The target is a SnoaL-like domain-containing protein from Actinomycetes, or possibly one domain of it. Its binding site is mainly an exposed strand, along with nearby loop and helix residues.

Target sequence: MHKPLTHHNVAAGIDRYLQLCEDRDFKSAARYWGPGDLRMTFPGGRVFDSFEALAQETGNRYRWVRKYRDRFLVGSDTDTGLLSVTSMGRLYGEDPHGEGFTDIRYVDVFTIRDGFIVEQFVWNDLAELGVVS

Starting minibinder, 63 residues: LSEDIKVEVDEEEHSATIKIGPHELTLFDPPEIFDPEIIERDLLEIARAAARLGFSIVLGPKA

In silico complex, binder last:
Amino acid sequence: MHKPLTHHNVAAGIDRYLQLCEDRDFKSAARYWGPGDLRMTFPGGRVFDSFEALAQETGNRYRWVRKYRDRFLVGSDTDTGLLSVTSMGRLYGEDPHGEGFTDIRYVDVFTIRDGFIVEQFVWNDLAELGVVS
Amino acid sequence: LSEDIKVEVDEEEHSATIKIGPHELTLFDPPEIFDPEIIERDLLEIARAAARLGFSIVLGPKA
């Protein structure tokens, strides 16, 4: 039984969610989302509504990527019950050609409603590497 | 008067929390870099920046 995300546990919950995504355990990761389609907005403004769609597109961008999840910022609004979690840190991995990258800054912002993720935004510095291409 | 903004540091959780009206912000650091003075300073800077830009951006969800 999935435990709803609350102010007290939400940072640890999001950390666990992000690890599941890195492990490609999308069945378990999906349990963190509310009902309906996912809503993930990635760099460049691309919106994905499923892990399958995301995996197809990101597989063209890197062979693998992982995070040092350095810092979390949790915001809550006691009047509405909404939670916001910002995960900040550094990406490392390999691009599609096997070239390593590291120390790429990222920010993931999550909105949580009624104990479940309803939206995710992703920003990172990978485009700074690609600007020269 | 600025003293009604109070940061509480939790050394066991490696975190700092600030409450402003109905809003609560908590910053968490990994244990290996946690420093009570630094995390408090960083959280206050985040809170000040959010106040200048409209607090709802920091709490995240829909505009």

The binder lays its third strand alongside the target's, forming backbone hydrogen bonds with target F72, V74 and S76. Target H7 and A11 flank this pairing, and target R71 forms salt bridges with binder D29 and D42.

All structures here are computed, and every binding effect is a prediction drawn from them rather than a measurement. Each design mutates the template, the best binder so far, and mutations carry forward only when a design replaces it.

## Design 1

What does E to H at position 24, in the binder's third strand, do?

Result: Predicted binding is about the same. H24 keeps the backbone bond to target S76 but trades contact with target H7 for T78. Binder T26 picks up a hydrogen bond to target H7, which may compensate.

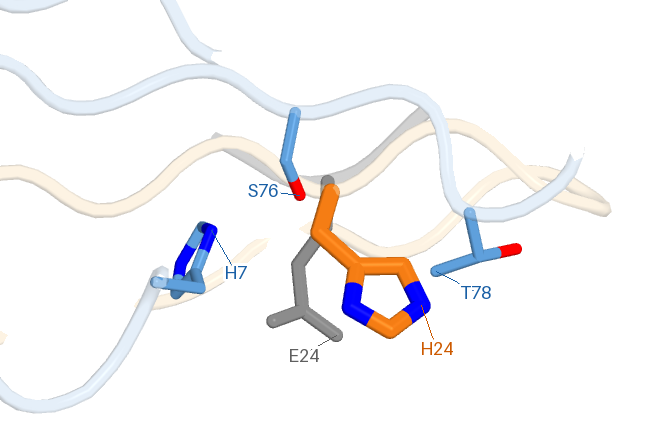
E to H at position 24 near target H7, S76 and T78, with the old side chain gray, the new one orange and target residues blue. Dashes in these pictures mark polar contacts in a single prediction; the text goes by what most predictions agree on, which may be fewer bonds.

## Design 2

What about L to I at position 27, further along that strand?

Result: The design is predicted to bind worse. L27 rests against target R71 and L73, whereas the isoleucine version cannot be placed reliably. Branching closer to the backbone may spoil the fit.

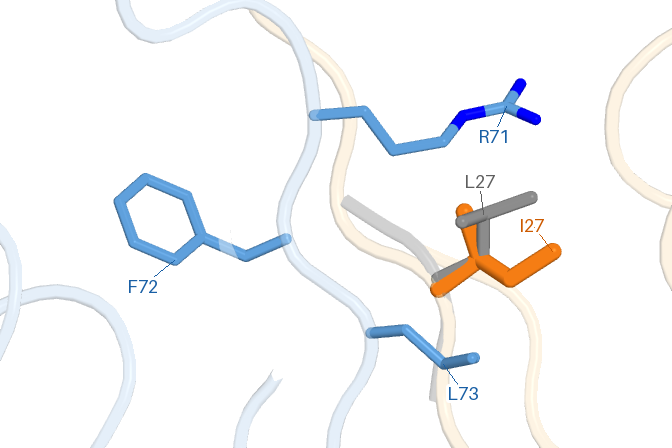
L to I at position 27, beside target R71, F72 and L73.

## Design 3

How does F to D at strand position 28 fare?

Result: It is expected to hurt greatly. F28 covers target A11, F72 and V74, and with aspartate no dependable pose emerges. A small charged group probably suits this nonpolar patch poorly.

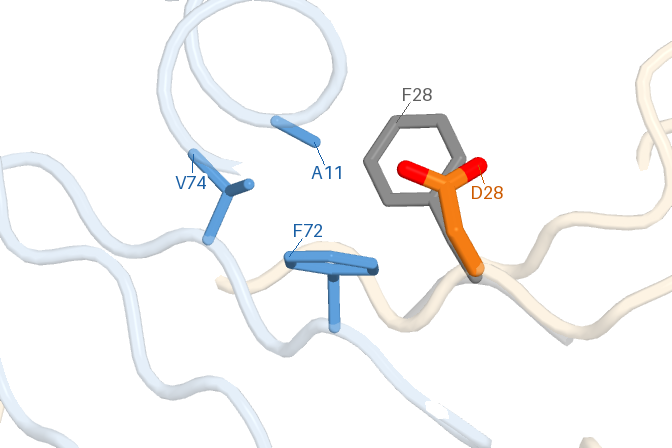
F to D at position 28, with target A11, F72 and V74.

## Design 4

What follows from T to S at strand position 26?

Result: This design is predicted to bind more tightly and becomes the template. S26 keeps the backbone bond to target V74 and adds a hydrogen bond to target H7, perhaps more easily without threonine's methyl group. Binder L25 and I33 gain contact with target L73 and D70 respectively, while binder F28 loses its side-chain contact with target F72.

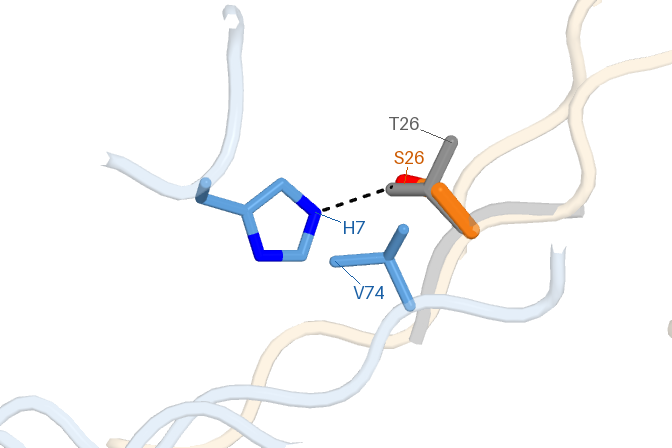
T to S at position 26, near target H7 and V74.

## Design 5

What happens with F to M at position 28?

Result: The mutation is expected to reduce affinity. M28 still touches target A11 and V74 and bonds to the backbone of target F72, so the contacts do not explain the loss. A flexible chain may cover the patch less well than a flat ring.

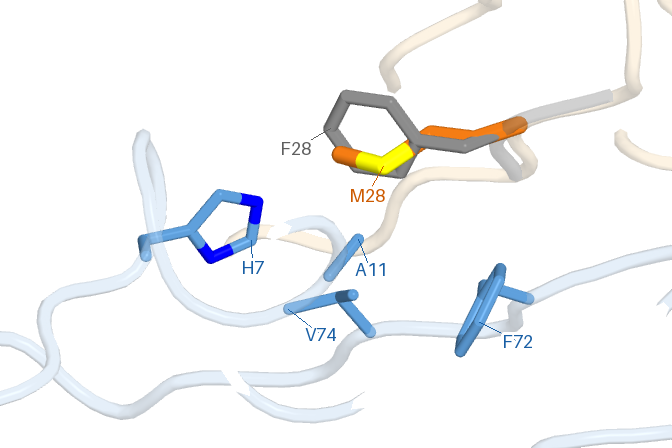
M replacing F at position 28, by target H7, A11, F72 and V74.

## Design 6

What if L to S at position 27 joins D to P at position 42 and I to L at position 46, both in the first helix?

Result: Far weaker binding is predicted, and the binder's placement becomes uncertain. In the template, these residues meet target R71 and L73. Serine offers less nonpolar surface, and proline removes a salt-bridging charge and can distort a helix, but no single mutation can be blamed.

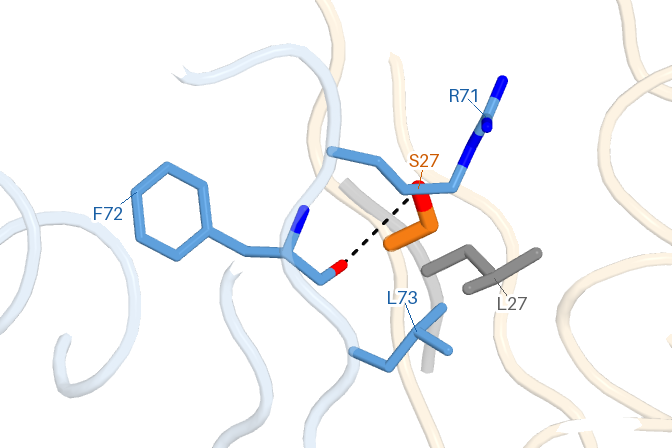
L to S at position 27, with target R71, F72 and L73.

## Design 7

How do S to D at position 26, L to K at position 27 and I to S at position 46 combine?

Result: Together they are expected to hurt badly, leaving no trustworthy pose. The serine that bonds to target H7 is gone, and both nonpolar residues against target L73 turn polar. Either could contribute.

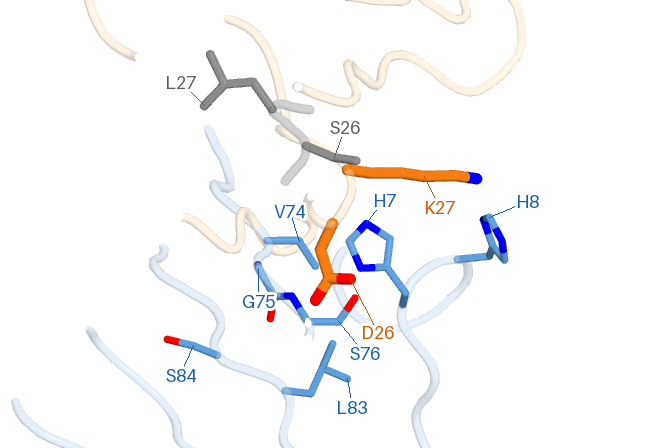
S to D at position 26 and L to K at position 27, overlaid on the template's pose near target H7, V74, G75 and S76.

## Design 8

What comes of F to I at position 28, I to L at loop position 33 and D to Y at position 42?

Result: The design is predicted to bind much worse, and its docking is unresolved. It gives up the ring over target A11 and V74, reshapes the residue touching target D70, and removes a charge paired with target R71. These effects cannot be separated.

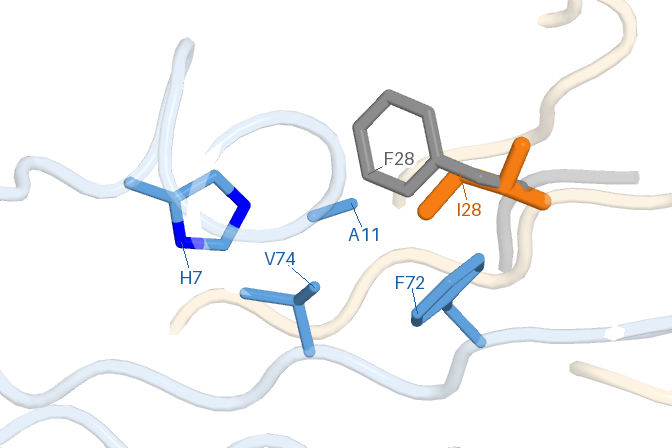
F to I at position 28, among target H7, A11, F72 and V74.

## Design 9

What about P to L at loop position 22, with H to W at position 23 and D to S at position 29 in the strand?

Result: The set is expected to reduce affinity. L22 preserves the bonds to target T78, and W23 touches target S76 as well as D77. However, S29 only grazes target R71, and binder D42 also loses close contact there. The missing salt bridge from position 29 is a plausible cause, though it is not isolated.

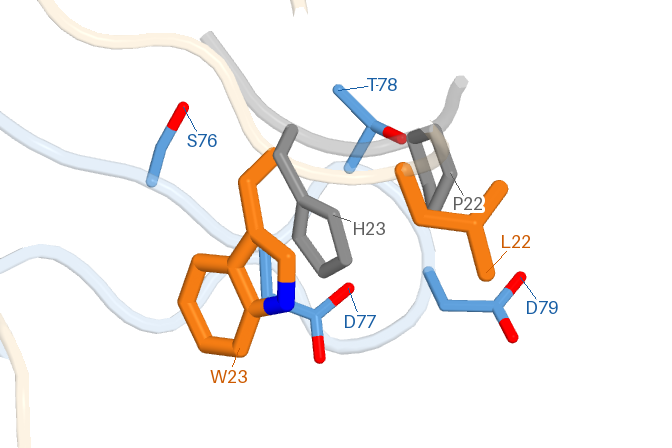
P to L at position 22 and H to W at position 23, along target S76, D77, T78 and D79.

## Design 10

How do P to N at position 22, L to W at position 27 and D to E at position 42 fare?

Result: This design is predicted to bind far more weakly, with no reliable arrangement on the target. Tryptophan may crowd leucine's space by target R71 and L73. The longer acid, or the loop change beside target T78, could also matter.

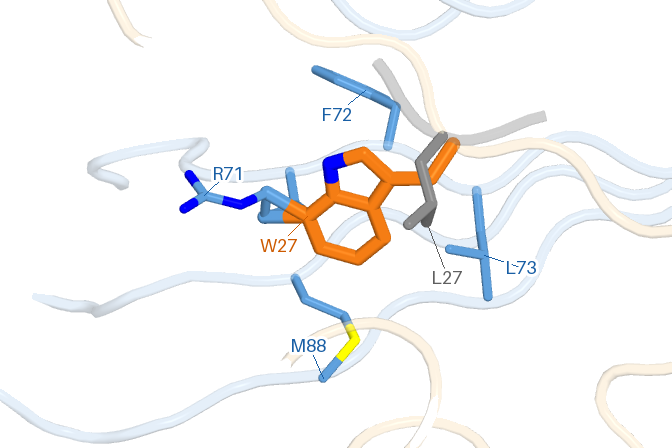
L to W at position 27, near target R71, F72, L73 and M88.

## Design 11

What does I to T at position 39, in the first helix, do?

Result: It is expected to hurt severely, and the complex cannot be modelled with confidence. I39 only brushes target R71, so direct contacts explain little. Threonine, more polar and less suited to helices, may unsettle the binder itself.

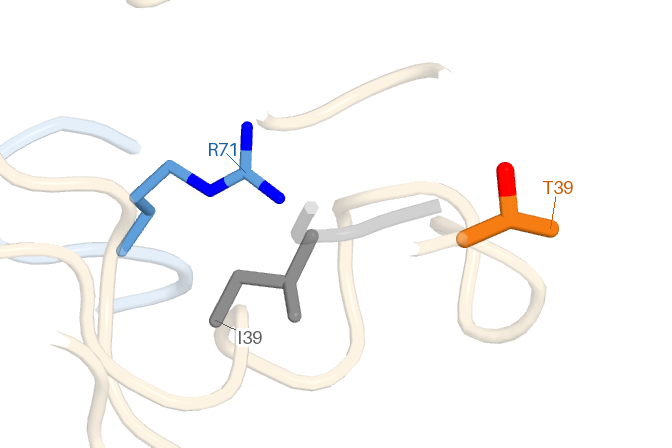
I to T at position 39, overlaid on the template's pose beside target R71.

## Design 12

What about D to F at position 29 alone?

Result: Binding is predicted to be much worse, and the pose is left in doubt. Phenylalanine cannot reproduce the salt bridge to target R71, which strengthens the inference that an acid suits this position.

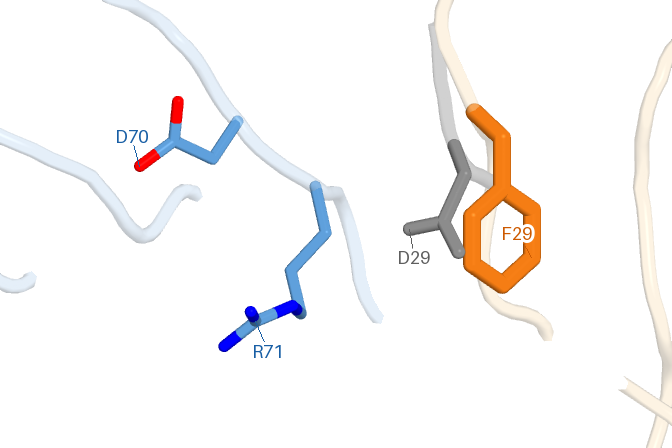
D to F at position 29, with target D70 and R71.

## Design 13

What follows from H to Y at position 23?

Result: The mutation is expected to enhance affinity greatly, and this design becomes the template. Y23 lies against target D77, as histidine does. Elsewhere, binder S26 and F28 settle against target H7 and binder E13 reaches target H8, while binder L25 leaves target L73. The same shifts appear in design 9, so they do not by themselves explain the gain.

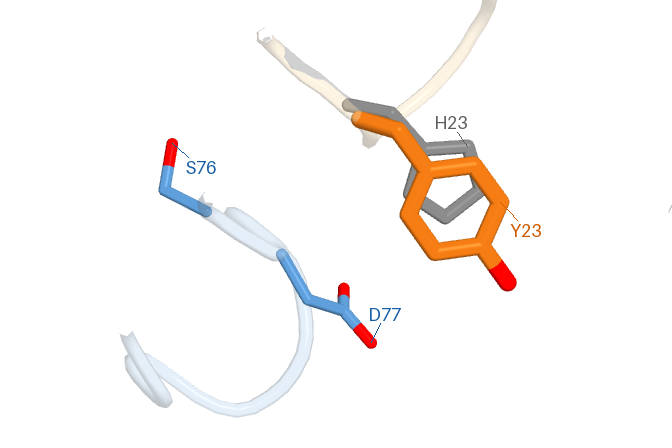
H to Y at position 23, next to target S76 and D77.

## Design 14

How does F to Y at position 28 fare?

Result: The design is predicted to bind more weakly. Y28 retains target A11, F72 and V74 but loses the phenylalanine's contacts with target H7 and H8. Binder E13, S26 and I46 also lose contacts, suggesting that the added hydroxyl shifts the fit.

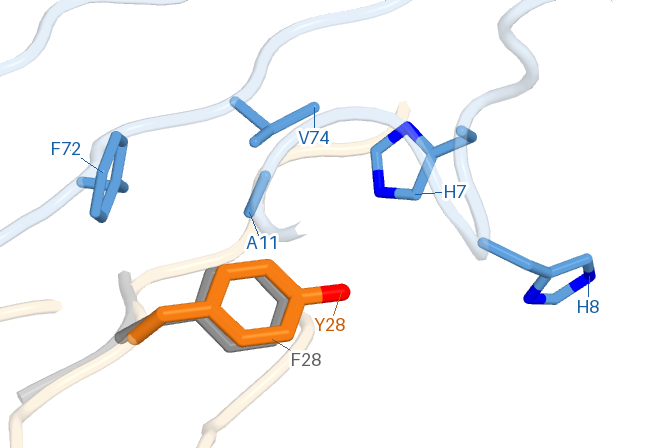
F to Y at position 28, with target H7, H8, A11, F72 and V74.

## Design 15

What if F to Y at position 28 comes with P to S at loop position 30 and L to E at helix position 44?

Result: The combination is expected to help, and all three mutations enter the template. Y28 touches target A11 and V74, and E44 has no lasting target contact. S30 adds a backbone hydrogen bond to target D70, plausibly because serine has the backbone NH that proline lacks. Since tyrosine alone is predicted to hurt, the gain likely needs one or both of its companions.

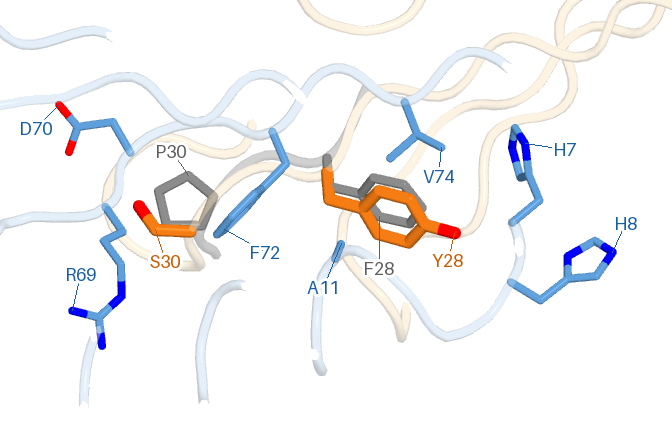
F to Y at position 28 and P to S at position 30, near target A11, D70, F72 and V74.

## Design 16

What does E to Q at position 24 do?

Result: It is expected to hurt. Q24 keeps the same contacts with target H7 and S76, while binder L59 loses touch with target G75 and S76. Lost charge alone is a doubtful explanation, since histidine is tolerated here in design 1.

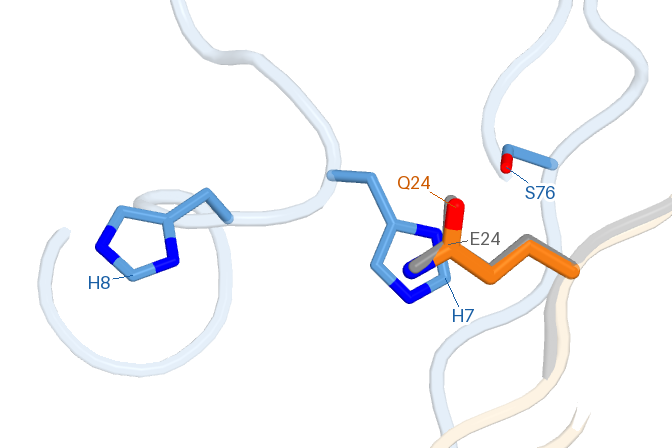
E to Q at position 24, by target H7, H8 and S76.

## Design 17

What about S to D at position 26, with E to Q at position 32 and I to V at position 33 in the loop?

Result: Much weaker binding is predicted, without a credible pose. Aspartate may fit poorly where serine bonds to target H7, and valine shortens the side chain touching target D70. Binder E32 has no stable target contact to lose. Aspartate at position 26 also features in design 7, but is never tested alone.

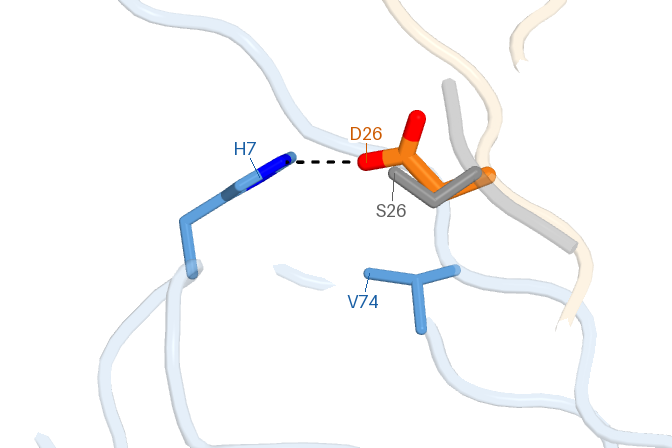
S to D at position 26, with target H7 and V74.

## Design 18

How does L to S at position 53, in the first helix, fare?

Result: It is expected to make little difference, and the template stays. Neither side chain holds a steady contact with the target.

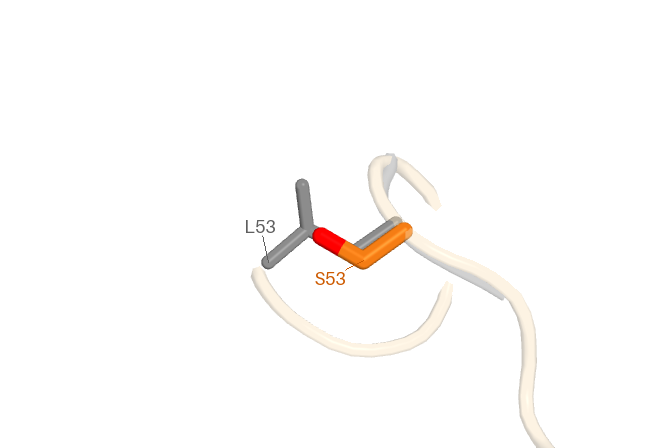
L to S at position 53, with no target residue close enough to draw.

## Design 19

What follows from L to F at strand position 25?

Result: Predicted affinity is essentially unchanged, so the mutation is not kept. L25 skims target H7, V74 and G75, while F25 sits more firmly against G75. That contact apparently adds little.

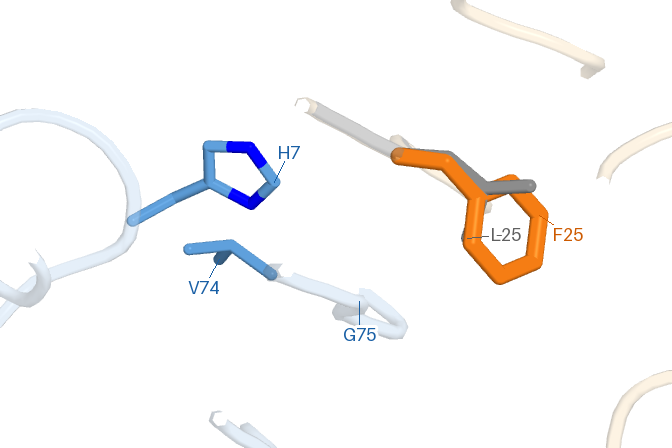
L to F at position 25, near target H7, V74 and G75.

## What the target wants

The best binder is design 15, predicted to bind far better than the start, with a confidently modelled interface. It carries Y23, S26, Y28, S30 and E44.

Final sequence: LSEDIKVEVDEEEHSATIKIGPYELSLYDSPEIFDPEIIERDLEEIARAAARLGFSIVLGPKA

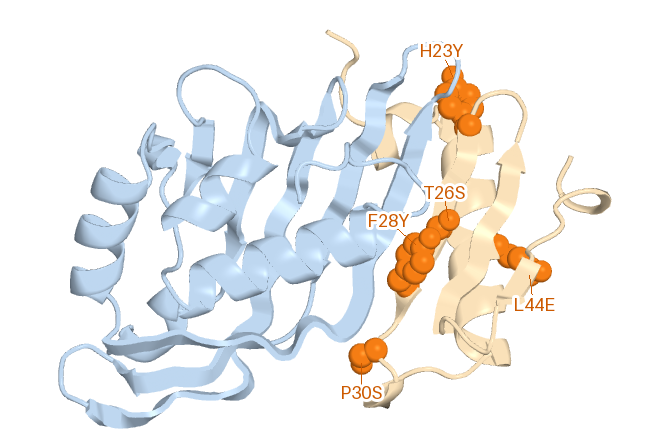
The final complex, with the target pale blue, the binder pale orange and side chains that differ from the start as orange spheres.

The predictions favor a binder whose backbone pairs with target T78, S76, V74, F72 and D70, through binder positions 22, 24, 26, 28 and 30. Along this stretch they favor tyrosine at 23 against target D77, a small serine at 26 for target H7, and leucine at 27 against target R71 and L73.

Binder position 28 prefers an aromatic ring over target A11 and V74. Phenylalanine leads in direct comparison, and tyrosine comes out ahead only alongside S30 and E44. Target R71 appears to want acidic partners at binder positions 29 and 42, with clearer evidence for 29.

The predictions argue against isoleucine at binder position 27, aspartate or methionine at 28, losing the acid at 29, glutamine at 24 and threonine at 39. Aspartate at 26 is suspect, though only from combined mutations. Binder positions 25 and 53 tolerate the changes tried, with no predicted gain.